Designing a minibinder against a GNAT family acetyltransferase

The binder covers a mixed surface on its target, a GNAT family acetyltransferase from Bacteroidales. A helical region presents a tyrosine, a tryptophan and several glutamates, while neighboring strands offer a hydrophobic stretch bordered by charged side chains.

Target sequence: MYPIKLQKTGMLTIQKVTVADCELINKMAGEVFPATYKEILSPEQLDYMMDWMYAPENIRKQMEEEGHVYFIAYKEGKPCGYVSVQQQEKDIFHLQKIYVLPHFQGSHCGSFLFKEAIKYIKEIHPEPCLMELNVNRNNKALQFYQHMGMRKLREGDFPIGNGYYMNDYIMGLDI

Starting binder, 63 residues: MTRRERMYAVFRIIQRLRQEYMRAQRGSDGKEPVSKDSPELQEINELMEAAFKRFFEIKGERQ

Folding the sequences together gives this model.
Amino acid sequence: MYPIKLQKTGMLTIQKVTVADCELINKMAGEVFPATYKEILSPEQLDYMMDWMYAPENIRKQMEEEGHVYFIAYKEGKPCGYVSVQQQEKDIFHLQKIYVLPHFQGSHCGSFLFKEAIKYIKEIHPEPCLMELNVNRNNKALQFYQHMGMRKLREGDFPIGNGYYMNDYIMGLDI
Amino acid sequence: MTRRERMYAVFRIIQRLRQEYMRAQRGSDGKEPVSKDSPELQEINELMEAAFKRFFEIKGERQ
Repeated sequence: MYPIKLQKTGMLTIQKVTVADCELINKMAGEVFPATYKEILSPEQLDYMMDWMYAPENIRKQMEEEGHVYFIAYKEGKPCGYVSVQQQEKDIFHLQKIYVLPHFQGSHCGSFLFKEAIKYIKEIHPEPCLMELNVNRNNKALQFYQHMGMRKLREGDFPIGNGYYMNDYIMGLDI
Repeated sequence: MTRRERMYAVFRIIQRLRQEYMRAQRGSDGKEPVSKDSPELQEINELMEAAFKRFFEIKGERQ
């Protein structure tokens, strides 16, 4: 049983991911990633980006070799979302992924994941730092990030293969 | 090396080029971030496109 500190009806809990959880993250991503990006990415792009970013072996390598740290949130014992962060510079962290499963959207899981990512960063890096993320200009989540206090720092166009690009804002929050 | 291992090696290069883009765009202290249309960032993106092309060439090899 894991963890005892938060067992109340309706309570959200969070666990740091280990390699044993890569299959669970892949399953959760399969529920959320295609639906999130279907109006932004073509079916071919969705297919290879799911494999590239979320095949269980690739998640494991992100964690073991590229410095990604994942967390899974649970509501009443059920997985409800995940977040990942990566340190990119001495005082720069990147929030690489933050997603809430469809059945749990509107349940505070998104803000919980966001705040827990910040809490983790401050635990391992008490000095002031910047948390950045990339969000596609057409992603509905932009309003959520602004509500959480993030601001647009700059813009980037990032290749995603086969001549396609993600046209992103880079958002930031001083923490 | 297996085909999957070779693809992963190229994937790591792509991820590092994305991080280099971000680092280059942030620039030095006291300076405005580099424009996404600058030749410097466009050159990094050209390298990333070449790496993606290699990635998909490996993926398409028959084994």

Every structure and every effect on binding described here comes from computation, not experiment. Each mutant is made from the best design so far and compared with it, and its mutations carry forward only where stated. Mutated positions always belong to the binder, and the partners they touch belong to the target.

Does F11->W + F52->L improve recognition of the target? F11 in the binder's first helix and F52 in its second both rest against target W52, and F52 also covers P159, I160 and G161.

Prediction: No, recognition is about the same. W11 keeps the contact with target W52, while L52 loses it but holds the other partners. Binder M7 and Y8 now reach W52, which may compensate.

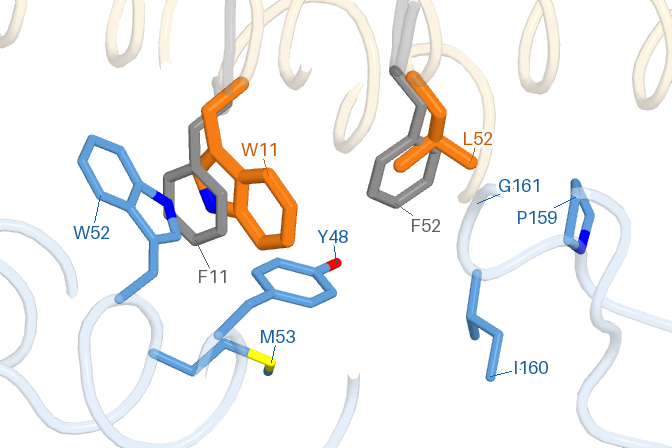
F11->W and F52->L near target W52 and P159 to G161, with old side chains gray, new ones orange and target residues blue. Dashes in these pictures mark polar contacts in a single prediction; the text goes by what most predictions agree on, which may be fewer bonds.

What is R4->F + Y21->S + K36->N likely to do to binding? R4 forms salt bridges with target D51 and E57. Y21 lies on target G156 and F158 and hydrogen-bonds to the D157 backbone, while K36, in the binder's loop, pairs with D157.

Prediction: Likely diminish it. F4 meets target W52, S21 touches F158 and N36 hydrogen-bonds to D157. These contacts probably cannot replace the lost salt bridges and backbone bond.

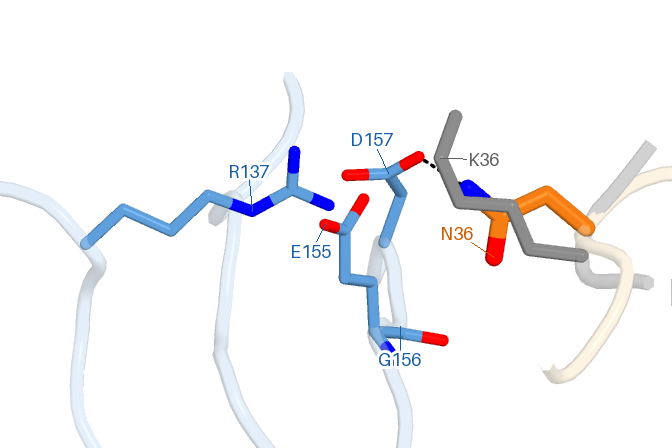
K36->N beside target R137, E155, G156 and D157.

Does M22->L + G60->A hurt or help binding? M22, in the first helix, sits against target F158 and I170. G60, in the second, has no stable partner.

Prediction: It helps, and both mutations carry forward. L22 touches the same residues and A60 gains no partner, so the contacts do not explain the gain. Leucine's lower flexibility or alanine's preference for helices could contribute.

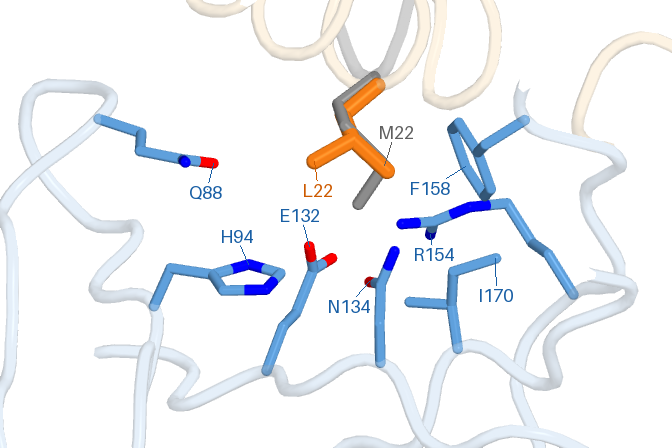
M22->L near target F158 and I170.

Would one expect F11->R + Q19->R to bind less well than the best design so far? F11 leans on target W52, and Q19, further along the first helix, grazes Q86 and Q88.

Prediction: No, comparable binding is expected. R11 stays against target W52, bonds to its backbone and pairs with E66, while R19 meets Q88. Binder R26 loses its hydrogen bond to Q88, perhaps offsetting these additions.

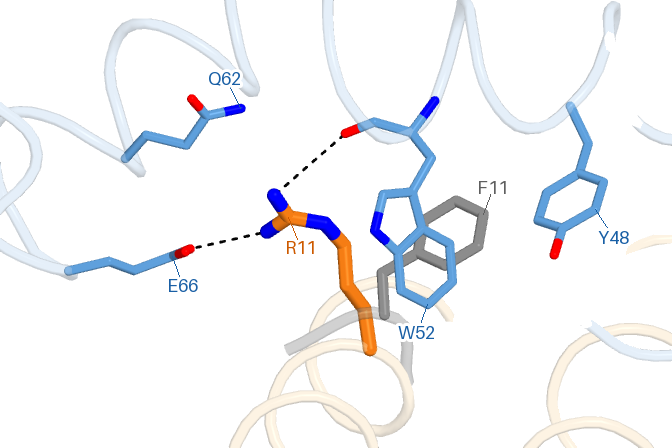
F11->R among target Y48, W52, Q62 and E66.

How does binding shift, if at all, with Q15->D + L22->Q + Q25->M? In the first helix, Q15 brushes target W52 and Q96, L22 contacts F158 and I170, and Q25 hydrogen-bonds to R154 and the E155 backbone.

Prediction: It hardly shifts. D15 bonds to target W52 and Q22 to N134, while M25 lies across R154, F158 and I170. Polar and nonpolar contacts seem to trade places evenly.

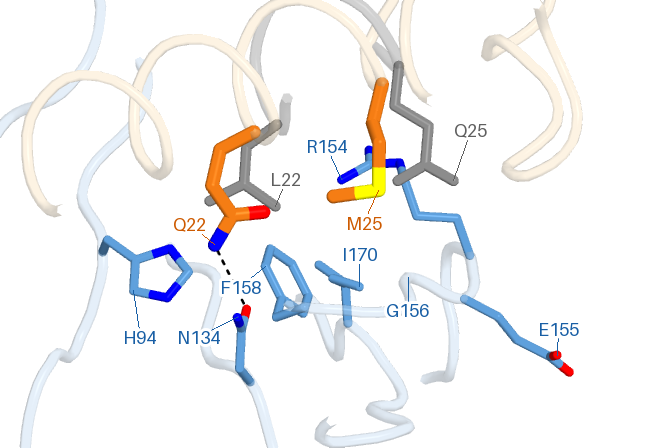
L22->Q and Q25->M near target N134, R154, F158 and I170.

Does Q19->R + Q25->L confer better recognition? Q19 only skims target Q86 and Q88, whereas Q25 bonds to R154 and the E155 backbone.

Prediction: No, recognition is essentially unaffected. R19 rests on target Q88 and L25 on R154, suggesting that the hydrogen bonds of Q25 are dispensable.

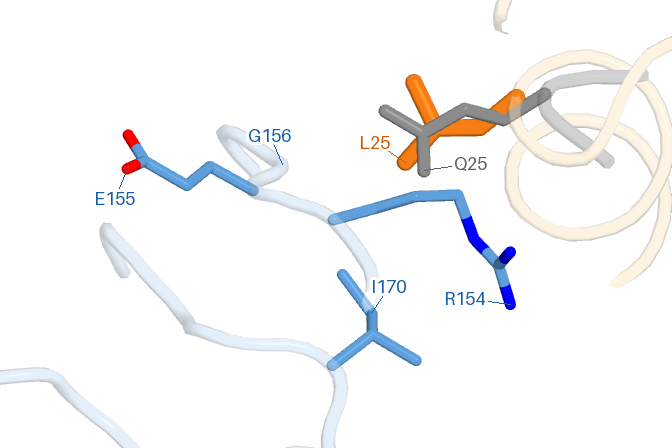
Q25->L beside target R154, E155, G156 and I170.

What is the likely effect of F11->R + Q25->L + N45->V? F11 touches target W52, and Q25 bonds to R154 and E155. N45, in the second helix, bonds to the target's D157 backbone and contacts P159 and Y165.

Prediction: Binding is likely enhanced, and all three mutations carry forward. R11 bonds to the backbone of target W52 and lies against W52 and N58, L25 touches R154, and V45 sits on P159 and Y165. Valine may suit those rings better than polar asparagine does, but its share of the gain is not isolated.

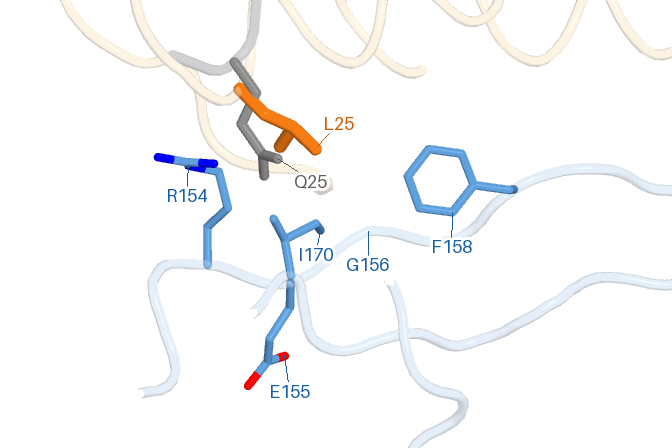
Q25->L near target R154, F158 and I170.

Is binding hurt or helped by K36->E + F52->Y + F55->V? K36 pairs with target D157, close to R137. F52 covers target W52 and P159 to G161, and its helix neighbor F55 also touches W52.

Prediction: It is badly hurt. E36 pairs with target R137 but brings negative charge beside E155 and D157. Y52 trades target W52 for Y48, and V55 touches both. Repulsion is a plausible cause, though the aromatic changes may contribute.

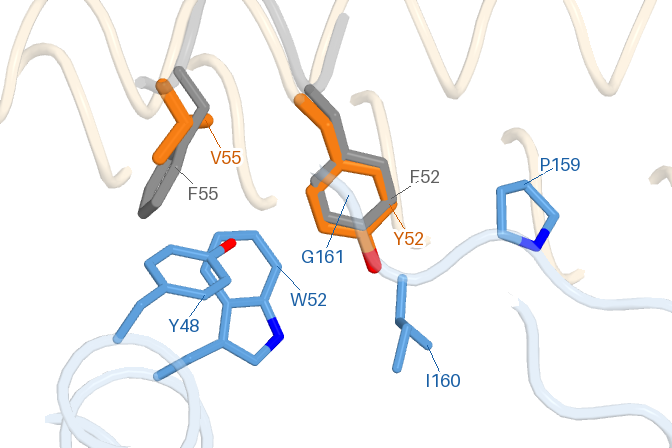
F52->Y and F55->V near target Y48, W52 and P159 to G161.

Is weaker binding predicted for Y8->Q + E49->A? Y8, in the first helix, lies along target K61 and bonds to E65 and E66. E49, in the second, touches P159 and bonds to Y165.

Prediction: Yes, weaker binding is expected. Both smaller side chains scarcely reach the target, so lost packing and hydrogen bonds at either site could be responsible.

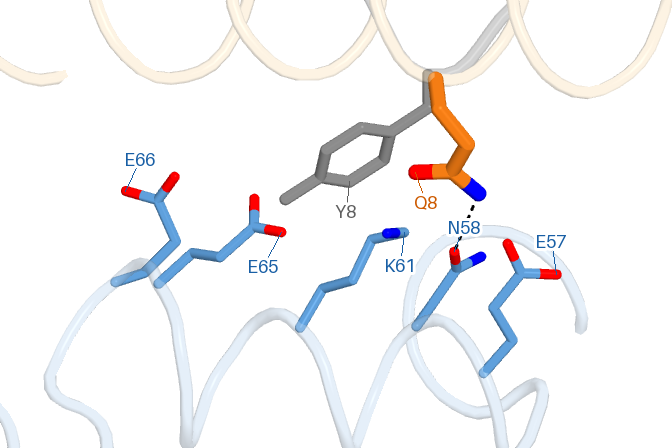
Y8->Q near target K61, E65 and E66.

Which way, if any, does Q19->R alone move binding? Q19 makes only glancing contact with target Q86 and Q88.

Prediction: It stays about level. R19 settles against target Q88 but forms no salt bridge, and the extra contact apparently adds little.

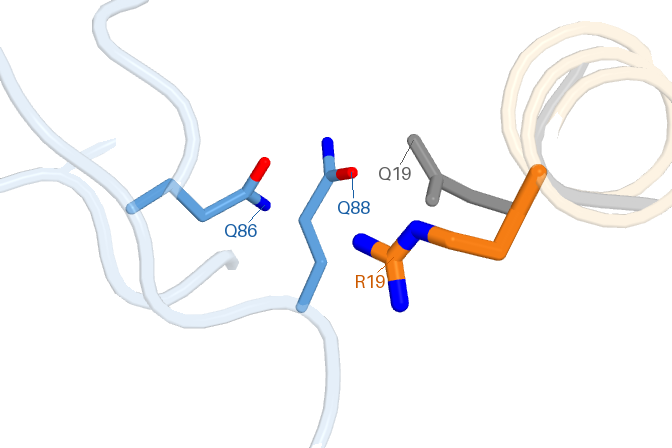
Q19->R beside target Q86 and Q88.

Does L41->A improve recognition of the target? L41, in the second helix, makes no lasting contact with it.

Prediction: Yes, recognition improves, and the mutation carries forward. A41 has no partner either, but binder Y21 now presses on target D157, and binder E49 on target Y165. The smaller side chain may act indirectly, letting the binder settle closer.

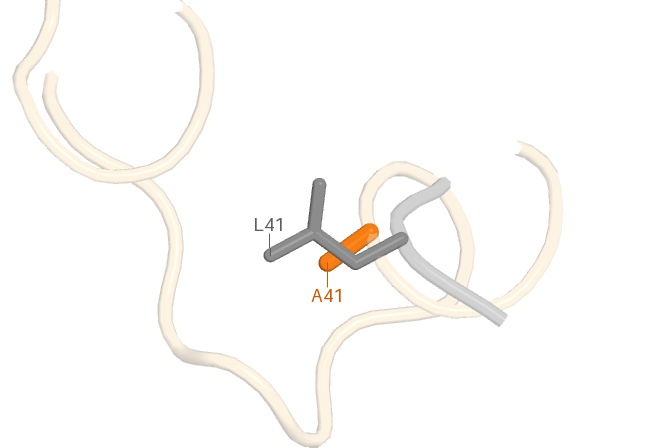
L41->A, with no target residue near enough to draw.

What is L25->R + F52->L likely to do to binding? L25 now only brushes target R154 to G156 and I170, while F52 spans W52 and P159 to G161.

Prediction: Likely diminish it greatly. R25 lies against target R154 and bonds to the E155 backbone, L52 loses W52, and binder Y21 loses its hold on G156 and D157. Since F52->L is tolerated alongside F11->W, the cause may be R25 disturbing Y21, or leucine serving poorly without an aromatic at position 11.

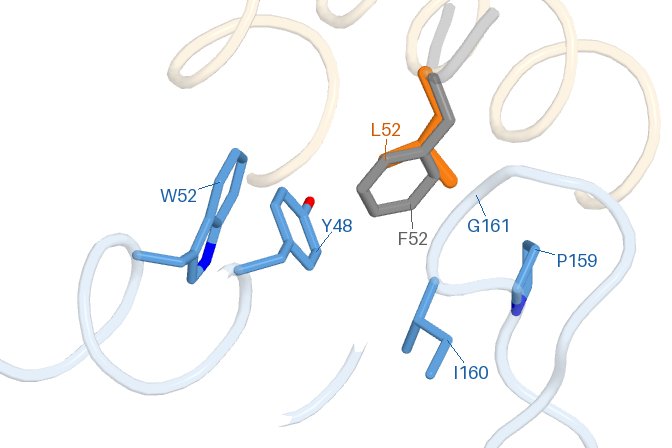
F52->L near target Y48, W52 and P159 to G161.

Does Y8->W hurt or help? Y8 rests on target K61 and hydrogen-bonds to E65.

Prediction: Neither. W8 gives up the hydrogen bond but stays on target K61, suggesting that a ring against the lysine's carbon chain matters more than the hydroxyl.

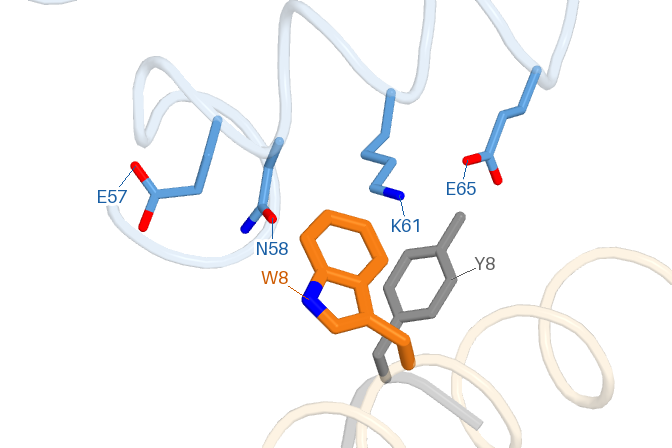
Y8->W beside target E57, N58, K61 and E65.

Would one expect R26->L to bind less well than the best design so far? R26, late in the first helix, pairs with target E89 and E132, bonds to Q88, and touches I92 and the like-charged R154.

Prediction: No, comparable binding is expected. L26 nestles against target L153, R154 and I170. Nonpolar contact and relief from repulsion may balance the lost salt bridges.

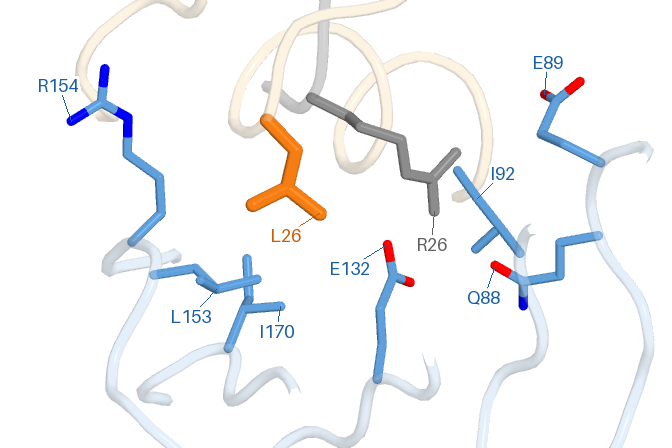
R26->L among target E89, E132, L153, R154 and I170.

How does binding shift, if at all, with R26->N + K36->R? R26 bridges to target E89 and E132, while K36 lies along E155 to D157 and pairs with D157.

Prediction: It shifts sharply downward. The mutant cannot be placed reliably on the target, so its contacts are unknown. Asparagine may surrender the salt bridges without supplying leucine's nonpolar surface.

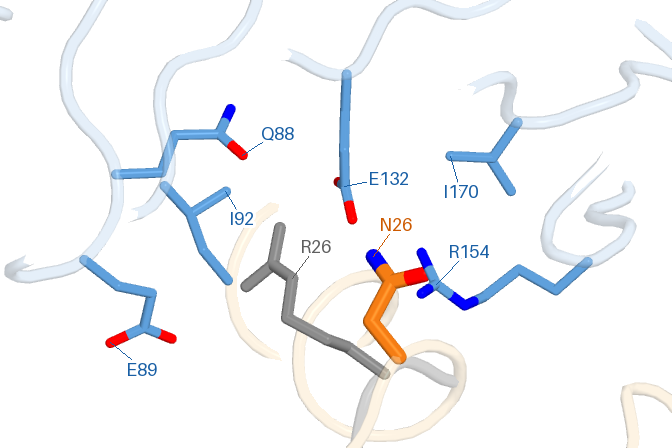
R26->N laid onto the earlier design's pose, near target E89, E132 and R154.

Does R18->H + L25->A confer better recognition? R18, in the first helix, lies against target F158, and L25 skims R154 and its neighbors.

Prediction: No, recognition is much worse. H18 still touches target F158 and A25 grazes R154, but binder Y21, R26 and E49 lose packing against D157, R154 and Y165, respectively. The shorter side chains may loosen the fit, though neither can be singled out.

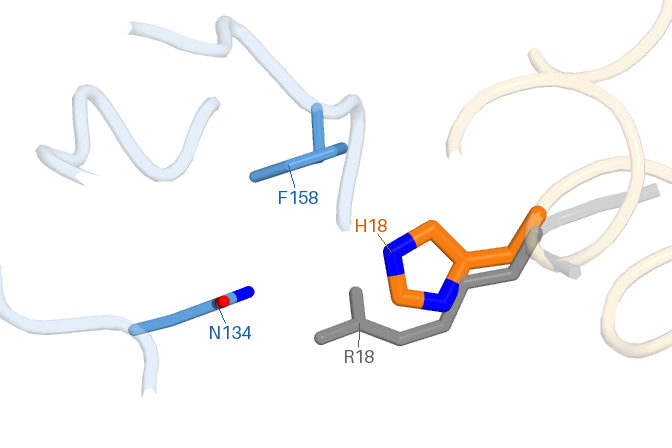
R18->H beside target N134 and F158.

What is K36->R alone likely to do? K36 runs along target E155 to D157, forming a salt bridge with D157.

Prediction: Likely nothing. R36 pairs with both E155 and D157 of the target, apparently doing the same job as lysine. This points to R26->N as the main liability in the earlier pairing.

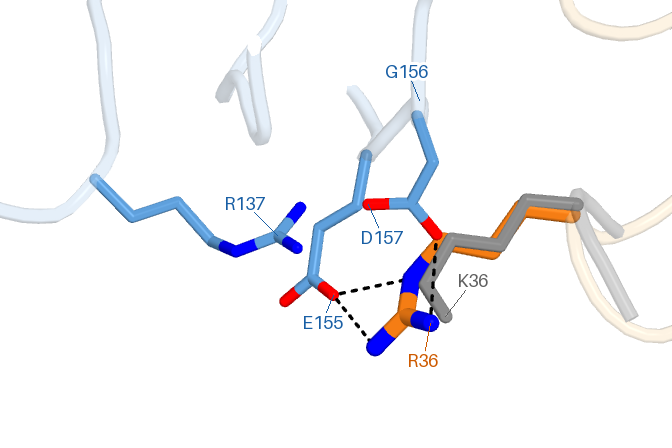
K36->R near target R137, E155, G156 and D157.

Is binding hurt or helped by K36->W + F52->Y + F56->N? K36 pairs with target D157, F52 covers W52 and P159 to G161, and F56, a helical turn later, contacts Y48, G161 and N162.

Prediction: Neither. W36 lies along target E155 to D157, Y52 keeps the old partners and adds Y48, and N56 bonds to Y48 and N162. Position 36 seems not to require positive charge, and the tolerance of Y52 here casts suspicion on E36 or V55 in the earlier mutant.

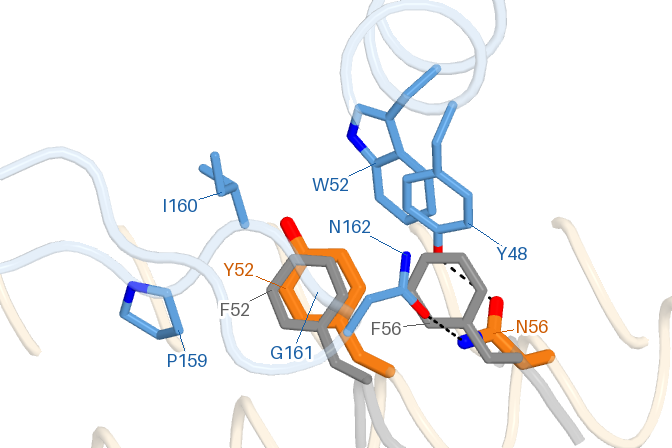
F52->Y and F56->N near target Y48, W52, G161 and N162.

Is weaker binding expected from R12->W + R26->N + F52->A? R12, in the first helix, now lacks a stable partner. R26 pairs with target E89 and E132, and F52 spans W52 and P159 to G161.

Prediction: Yes, far weaker binding is predicted. W12 finds no partner, N26 hydrogen-bonds to target E132 and R154, and A52 hardly reaches I160 and G161. Losing the ring and the salt bridges without replacement packing probably explains the drop.

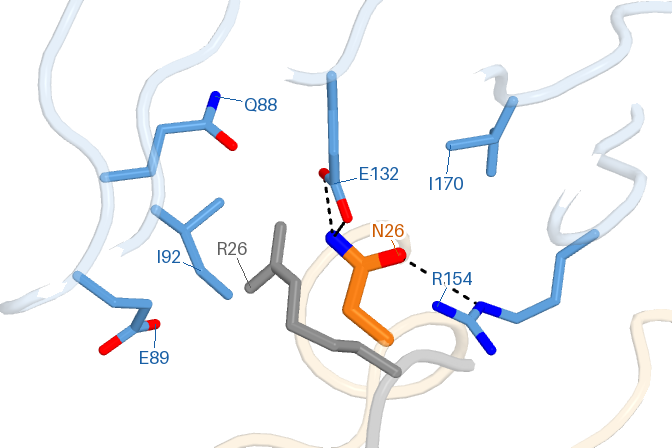
R26->N among target Q88, E89, E132 and R154.

The best design overall carries F11->R + M22->L + Q25->L + L41->A + N45->V + G60->A. It is predicted to bind far better than the starting design, with a confidently modelled interface.

Final sequence: MTRRERMYAVRRIIQRLRQEYLRALRGSDGKEPVSKDSPEAQEIVELMEAAFKRFFEIKAERQ

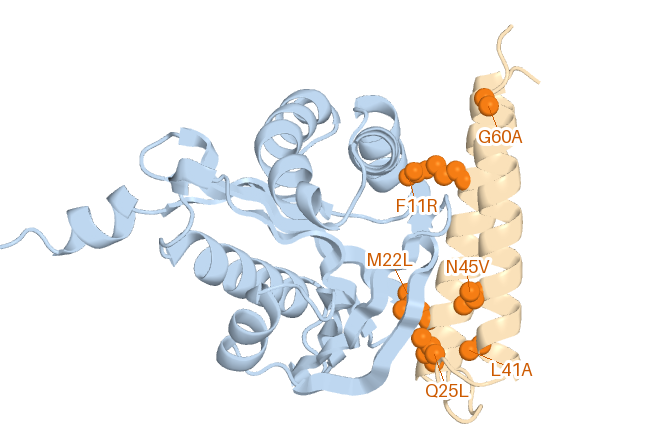
The final complex, with the target pale blue, the binder pale orange and side chains that differ from the start as orange spheres.

The predictions favor a binder that closely covers the target stretch from E155 to G161. Binder R18, Y21 and L22 gather on target F158, with Y21 also bonding to the D157 backbone, while binder V45, M48 and E49 cover P159. An aromatic ring at binder position 52 is the safest link between this stretch and target W52. Over the target's helices, the predictions favor an aromatic at position 8 against K61 and accept arginine at 11 against W52.

Binder position 26 can use arginine for salt bridges or leucine for packing, and position 36 accepts lysine, arginine or, in one combination, tryptophan. Away from the interface, alanine is favored over leucine at 41. The predictions argue against asparagine at 26 and, less certainly because the mutations come in groups, against glutamate at 36, arginine at 25, alanine at 52 and smaller side chains at 8, 18, 21, 25, 49 or 55.